# Substitutions in a nanobody directed at a GOLD domain-containing protein

The site considered here asks a binder to match charged and nonpolar groups lying side by side. It belongs to a GOLD domain-containing protein from Flavobacteriales and consists mostly of β-strands, where aspartates and a lysine sit among aromatic and aliphatic side chains. Covering such a surface strips water from its polar groups, which then need new partners.

Target sequence: MKSLLKISLAAIIFGISFTSCKDDDDYQTIESVDKVKIDSVKIVNDTMDVFSVQSIRTYSTYSSGCKGFYGYDYVHLSDLERDITAYQFTTNGPCTQAIYTGANQINFRPQKVGTYTFKFWNGDNSWITKTIVVE

Starting nanobody (VHH, 118 residues): EVQLVESGGGVVQPGGSLRLSCAASGFTSSIDILYWYRQAAGIERELIATIDSDGDTRYVDSVKGRFTISRDNSENTMYLQMNSLRAEDTGLYYCARRELLLNPQQYWGQGTLVTVSS

Modelled complex:
């Protein structure tokens, strides 16, 4: 039940400033959403108490200013297994050509004790594995 | 109106096979994640398989090697091929769809019943 409602941050309202005039060519909209690899993962503590909270931070690289973080798909494969895939949006141009790194986070609040295994999609059937021991 | 309709459920004996279908209509985007869930009597609904728009799949351990999720985008239909069925596979099977572009929320079908009994 809880796992089905995991993306409040994915509903990013167009935060891009639009000109209001239809005569203007600088209007931007989201054209697509696709997977973006997670380059690295930061976990503050690899051991924590049940019912406590920590943030798991992921980092992804975006190839232009038209791309940004859209959201996660956070999948419970079992009681103690989590698979995470990140998604990026792409807007229509014009865009800066600058490559940039973005950071985003998942708040983890375990309800059961045990060793949790997290897998983060790192492109091309590759996954970064992290564990957190919940006591 | 968006709809997901499951079909293909039924009664089978242990070791048998079923193929479930999930027909989607009313969606305006092809960028999505599709899921199969199941719910046995008295327990919470559990995810069993997922397939994204690139065709990448993931399965829970209890079905790996026995179930295959697939999709046919030209027919807006997702499938679950279930082989080597066991009594423990009995339950109500739901498809779900998370549309990633315009309406990033998860939609559910009504479910199709699978009964595995000897």
């Amino acid at each position: 039940m809880k796992s089905l409602l995991k993306i409040s941050l994915a509903a990013i309202i167009f935060g891009i400033s639009f000109t209001s005039c239809k005569d203007d060519d600088d209007y931007q909209t989201i054209e697509s959403v696709d997977k973006v690899k997670i380059d690295s993962v930061k976990i503050v503590n690899d051991t924590m108490d049940v019912f406590s909270v920590q943030s798991i931070r992921t980092y992804s690289t975006y190839s232009s200013g038209c791309k940004g973080f859209y959201g996660y798909d956070y999948v419970h494969l079992s009681d103690l297994e989590r698979d995470i895939t990140a998604y990026q949006f792409t807007t229509n141009g014009p865009c800066t050509q600058a490559i940039y790194t973005g950071a985003n986070q998942i708040n983890f609040r375990p309800q059961k004790v045990g060793t949790y295994t997290f897998k983060f999609w790192n492109g091309d059937n590759s996954w970064i594995t992290k564990t957190i021991v919940v006591e | 109106e968006v709809q997901l309709v499951e079909s293909g459920g039924g009664v089978v004996q242990p070791g048998g096979s079923l193929r479930l279908s999930c027909a989607a209509s009313g969606f305006t985007s092809s960028i999505d994640i599709l899921y199969w869930y199941r719910q046995a009597a008295g327990i919470e609904r559990e995810l069993i398989a997922t397939i994204d728009s690139d065709g990448d799949t993931r399965y829970v351990d209890s079905v790996k090697g026995r179930f295959t999720i697939s999709r046919d985008n030209s027919e807006n239909t997702m499938y679950l091929q279930m082989n080597s069925l066991r009594a423990e596979d009995t339950g109500l099977y739901y498809c779900a769809r998370r549309e990633l572009l315009l309406n990033p929320q998860q939609y559910w079908g009504q479910g199709t019943l699978v009964t595995v009994s000897s």

All structures and binding effects described here are computed predictions, not laboratory measurements. Residues are numbered sequentially along each chain, not by an antibody scheme. Each candidate is compared with the reference, the best design so far, which is initially the starting nanobody.

(1) R58L replaces a CDR2 arginine that lies against target D83 and W127, forms a salt bridge with D83 and sits near the like charge of K119. The candidate is predicted to be a worse binder than the reference. It has no reliable modelled pose, but leucine cannot pair with D83, and that loss probably outweighs any relief of repulsion from K119.

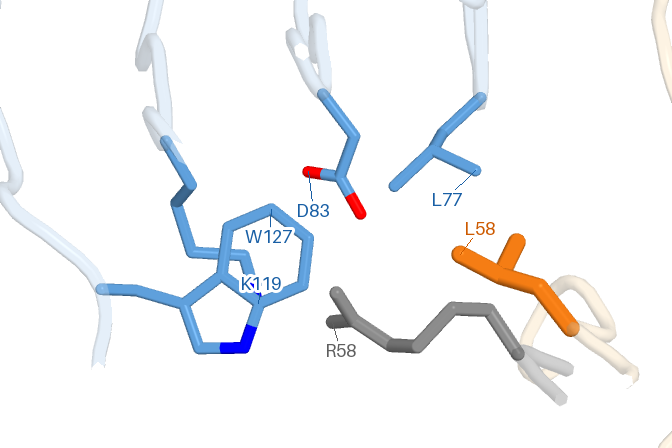
R58L is shown with the old side chain in gray, the new one in orange and target L77, D83, K119 and W127 in blue. These views use one predicted model apiece and draw its polar contacts as dashes; the text counts only contacts that most of the models share.

(2) L101V shortens a CDR3 leucine that touches target S32. Against the reference, it is expected to lose on binding. Its placement is uncertain, though valine may simply be too short to reach the target strand.

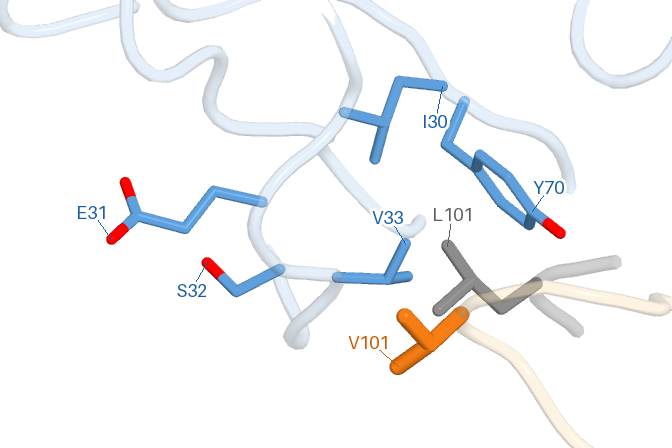
L101V is shown with target I30, E31, S32, V33 and Y70.

(3) R58Q puts a neutral amide in place of the arginine contacting target D83 and W127. The substitution weakens predicted affinity. No dependable complex emerges, and the result suggests that polarity alone cannot replace the charge and reach of arginine.

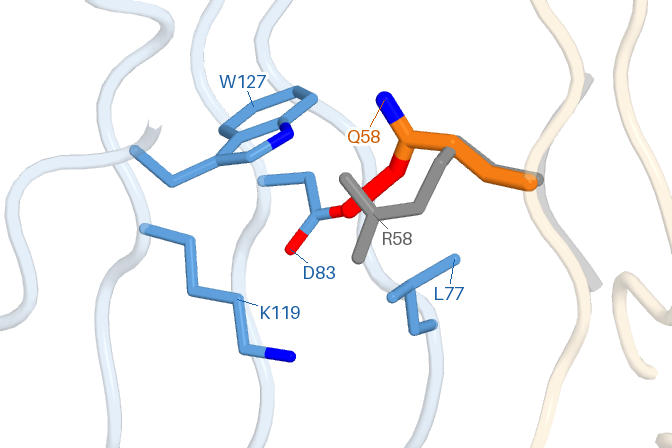
R58Q is shown with target L77, D83, K119 and W127.

(4) D56Q exchanges a CDR2 aspartate that forms a salt bridge with target K35. Introducing it increases computed affinity, and the candidate becomes the reference. Q56 hydrogen-bonds to target K35 and W121. Binder D52 and D54 already pair with the lysine, so a longer, neutral side chain may add a partner while easing the crowding of negative charge.

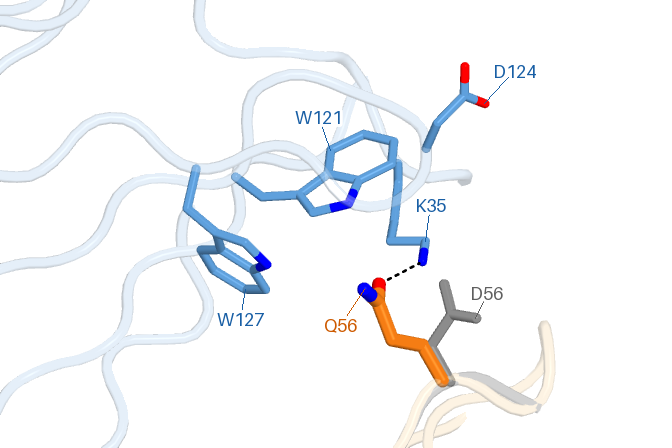
D56Q is shown with target K35, W121, D124 and W127.

(5) I33F enlarges a CDR1 isoleucine that rests against target D73 and Y87. Predicted affinity trails that of the reference by a wide margin. The new contacts cannot be assigned, but a rigid ring plausibly needs more room than this position offers.

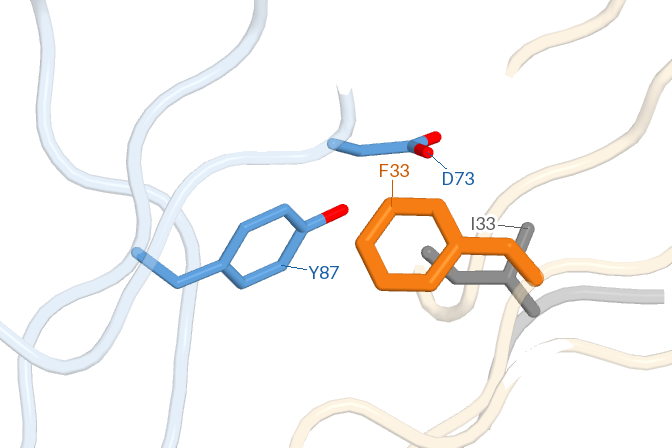
I33F is shown with target D73 and Y87.

(6) R58I places a β-branched hydrocarbon where arginine meets target W127 and pairs with D83. According to the prediction, this variant binds far worse than the reference. Its pose is unresolved. Like leucine, isoleucine lacks both the length and the charge that seem useful here.

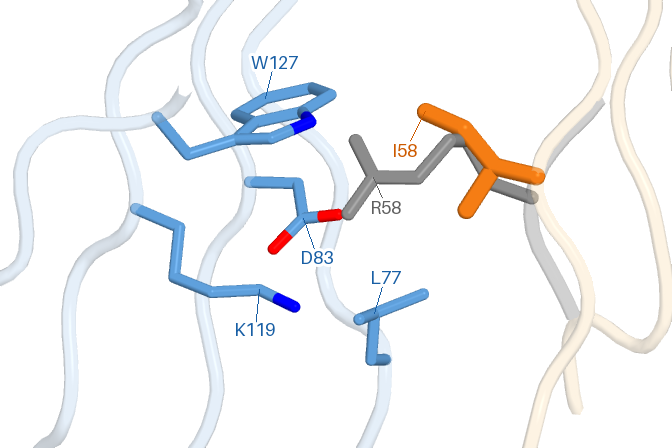
R58I is shown with target L77, D83, K119 and W127.

(7) L100V trims a CDR3 leucine that nestles among target V33, Y70 and Y87 while its backbone hydrogen-bonds to Y70. The candidate is predicted to be a much poorer binder. No trustworthy arrangement is found, but valine probably leaves this nonpolar patch underfilled.

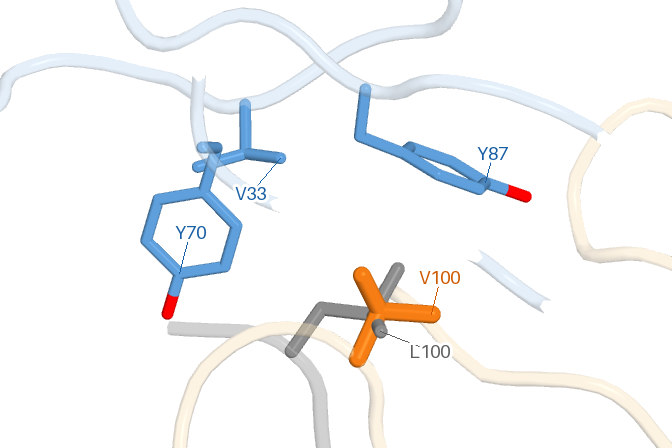
L100V is shown with target V33, Y70 and Y87.

(8) R58L, now in a binder carrying Q56, again replaces the arginine that contacts target D83 and W127. Against the reference, it is expected to lose heavily on binding. The binder again cannot be placed reliably, and the nearby glutamine apparently does not compensate for the missing arginine.

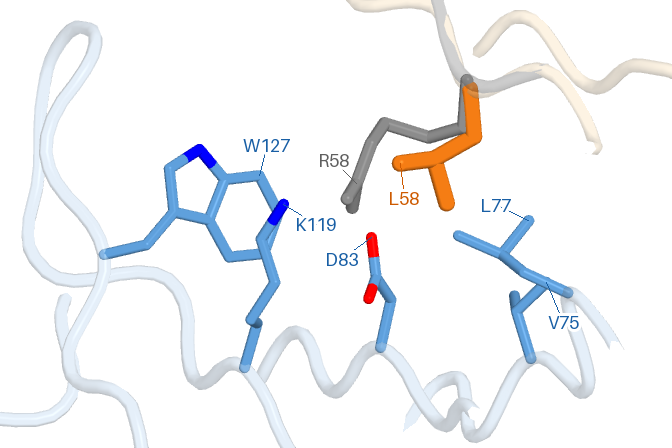
R58L is laid onto the earlier design's pose, with target V75, L77, D83, K119 and W127.

(9) R58F sets an aromatic ring where arginine pairs with target D83 and touches W127. The substitution greatly weakens predicted affinity. A ring could in principle stack on tryptophan, but no credible pose supports this, and phenylalanine is presumably a poor neighbour for the aspartate.

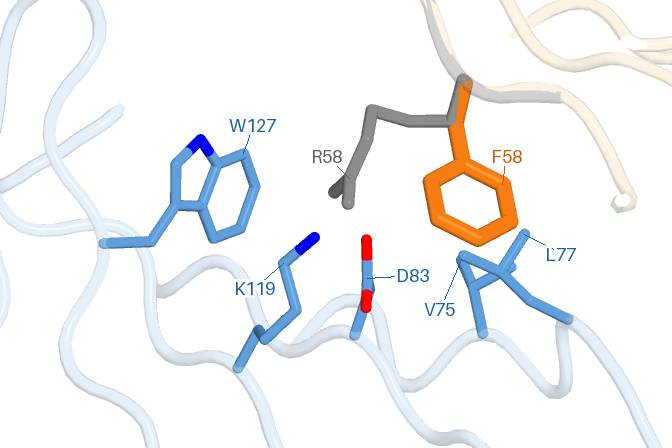
R58F is laid onto the earlier design's pose, with target V75, L77, D83, K119 and W127.

(10) D54E lengthens a CDR2 aspartate that lies against target K35 in a salt bridge. Introducing it sharply decreases computed affinity. The resulting geometry is unknown. Since the charge is preserved, the extra methylene may carry the carboxylate out of position or disturb the loop.

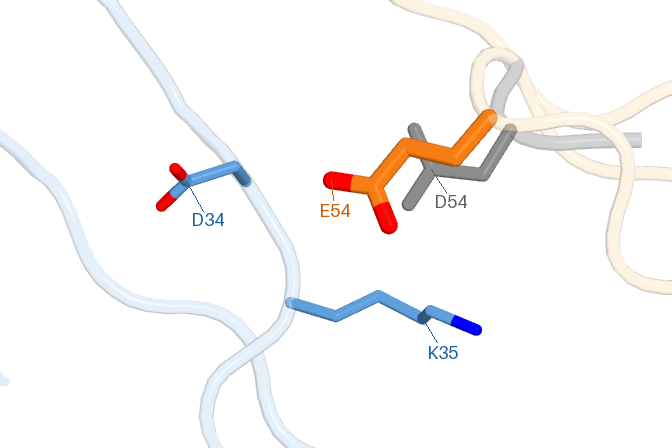
D54E is shown with target D34 and K35.

(11) S53T adds a methyl group to a CDR2 serine that has no consistent contact with the target. Predicted affinity far exceeds that of the reference, and T53 is carried forward with Q56. The threonine rests against target Y87. It probably adds nonpolar contact with the ring, and its branching may also steady the loop between binder D52 and D54.

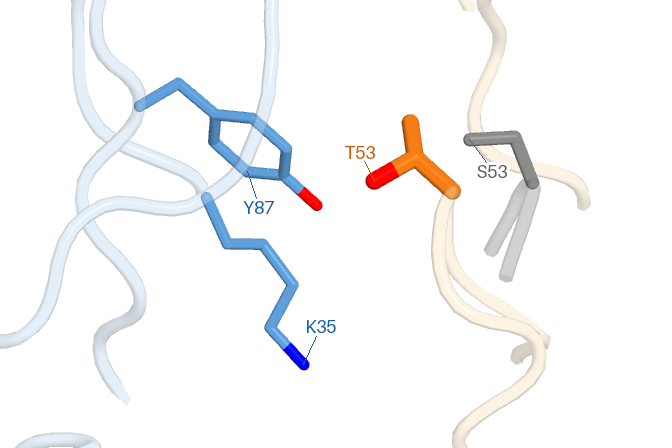
S53T is shown with target K35 and Y87, with the old binder laid onto the new pose.

(12) D52S replaces another CDR2 aspartate that touches target K35 and pairs with its charge. According to the prediction, the variant binds far worse than the reference. It yields no well-defined complex. A short, neutral hydroxyl side chain is likely an inadequate replacement for the salt bridge.

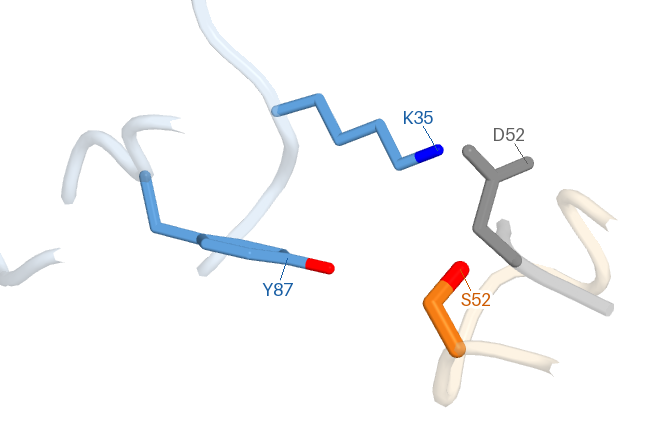
D52S is shown with target K35 and Y87.

(13) D54N converts an aspartate paired with target K35 into an amide of similar size. The candidate is predicted to be a much weaker binder. Its contacts are uncertain, but together with D54E the result suggests that this position needs both the charge and the short length of aspartate.

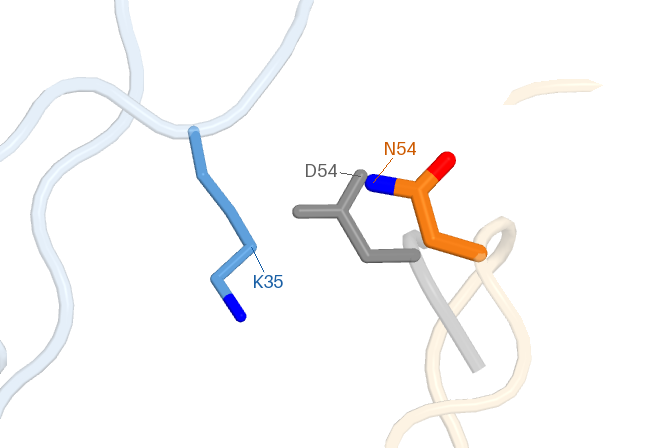
D54N is laid onto the earlier design's pose, with target K35.

(14) L100M substitutes an unbranched side chain for the leucine among target V33, Y70 and Y87. Against the reference, it is expected to lose substantially on binding. No pose is established. Methionine and valine are both nonpolar, so the particular shape of leucine appears to matter.

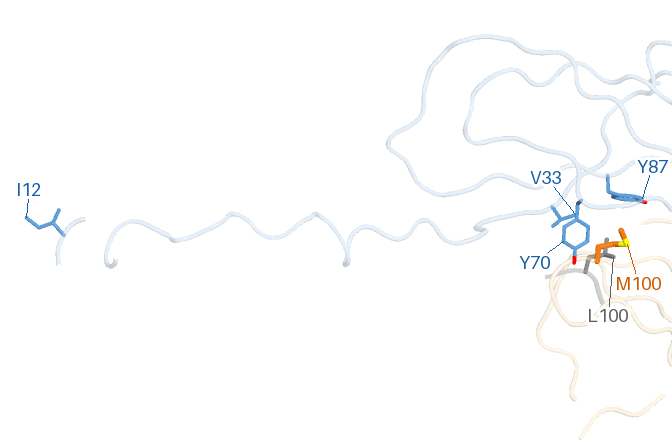
L100M is shown with target I12, V33, Y70 and Y87.

(15) I31N puts an amide in place of a CDR1 isoleucine that leans on target V33. The substitution improves predicted affinity and joins T53 and Q56 in the reference. N31 hydrogen-bonds to the backbone of V33. Satisfying an accessible backbone group on this strand may be worth more than the former nonpolar contact.

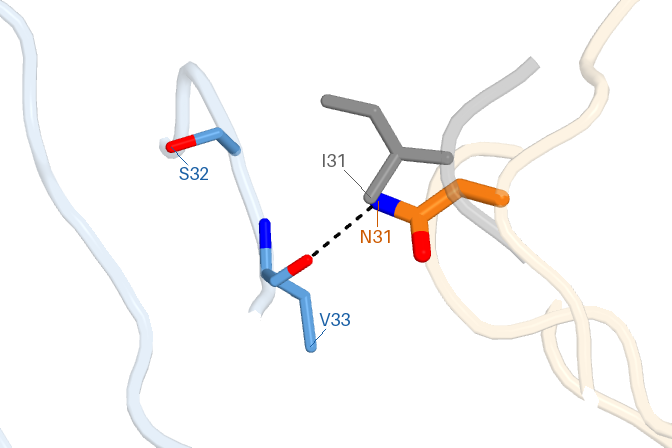
I31N is shown with target S32 and V33.

(16) R58M replaces an arginine that, in the current reference, still touches target D83 and W127, although the salt bridge is no longer seen. Computed affinity falls far below that of the reference. The complex is poorly defined. Even a long, flexible side chain does not suffice, which points to a role for the guanidinium group, through its charge, its flat shape or both.

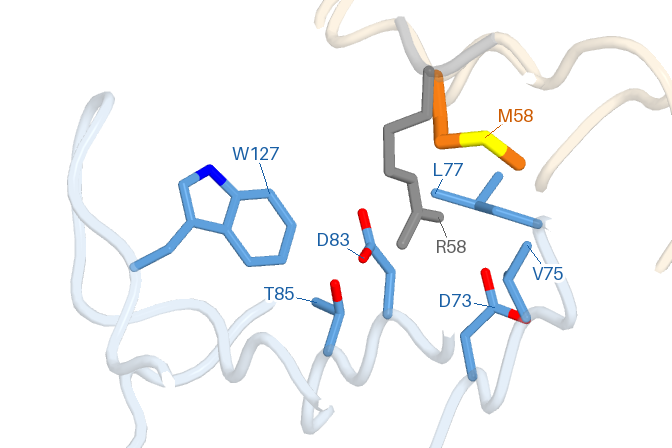
R58M is laid onto the earlier design's pose, with target D73, V75, L77, D83, T85 and W127.

(17) L101F enlarges the CDR3 leucine that now lies along target I30, E31 and S32. According to the prediction, the variant binds far worse than the reference. F101 touches the same residues, so the contacts do not explain the loss. Taken with L101V, it may reflect a narrow tolerance for size and shape.

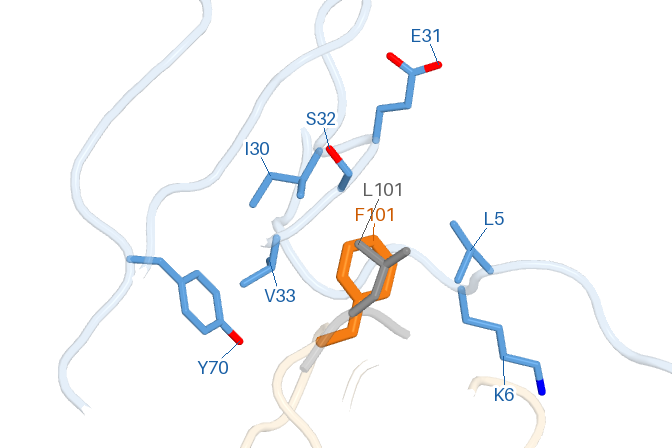
L101F is shown with nearby target residues, including I30, E31, S32, V33 and Y70.

(18) P104D replaces a CDR3 proline that only grazes target Y70. The change is predicted to be roughly neutral for binding, and the reference is retained. D104 makes fuller contact with Y70, but binder Q56 loses its hydrogen bond to target W121, and binder R98 its salt bridge with target D73. The gain and the losses may cancel.

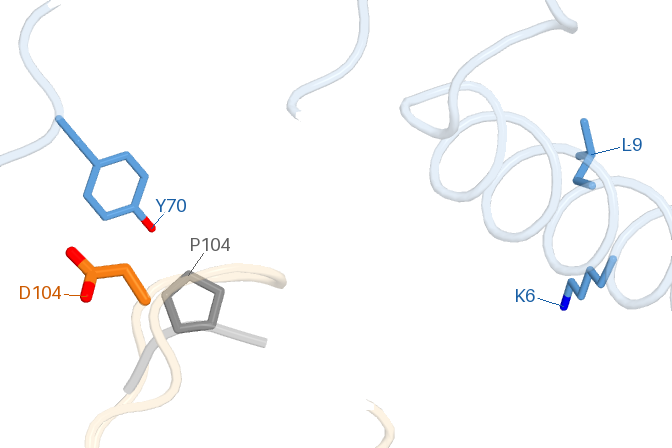
P104D is shown with target K6, L9 and Y70.

The best design overall carries I31N, S53T and D56Q. It is predicted to bind far better than the starting nanobody, and its interface is modelled with confidence.

Final sequence: EVQLVESGGGVVQPGGSLRLSCAASGFTSSNDILYWYRQAAGIERELIATIDTDGQTRYVDSVKGRFTISRDNSENTMYLQMNSLRAEDTGLYYCARRELLLNPQQYWGQGTLVTVSS

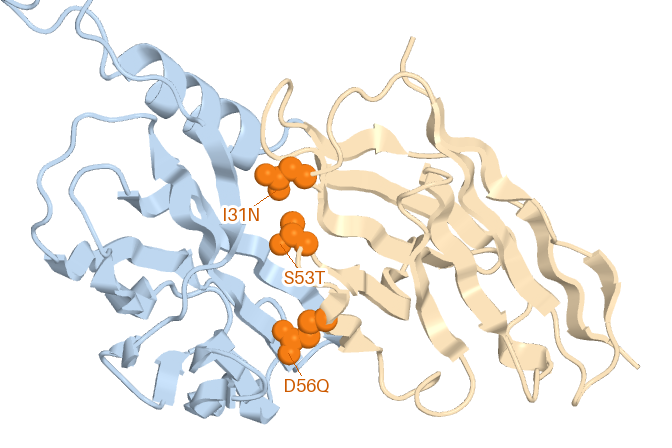
The final complex is shown with the target in pale blue, the binder in pale orange and the side chains introduced by I31N, S53T and D56Q as orange spheres.

The predictions favor a binder that meets target K35 with aspartates at 52 and 54 and a neutral glutamine at 56, which in the final complex also hydrogen-bonds to target W121 and the backbone of D124. Around target Y87 they favor closely fitted side chains: isoleucine at 33, threonine at 53 and leucine at 100. Along the target stretch from I30 to V33, they prefer leucine at 101 and an asparagine at 31 that bonds to the backbone. Arginine at 58, against target D83 and W127, is preferred to every replacement tried. Binder Y35 and R98 supply polar partners for target D73, and binder V60 touches target L77, though these positions are untested.

The changes to avoid, on these predictions, are removing the charge at binder positions 52, 54 or 58, lengthening the acid at 54, placing phenylalanine at 33 or 101, and exchanging the leucines at 100 and 101 for seemingly similar nonpolar residues. The modelled gains come instead from modest substitutions that add a hydrogen bond or a small packing contact while leaving those side chains in place.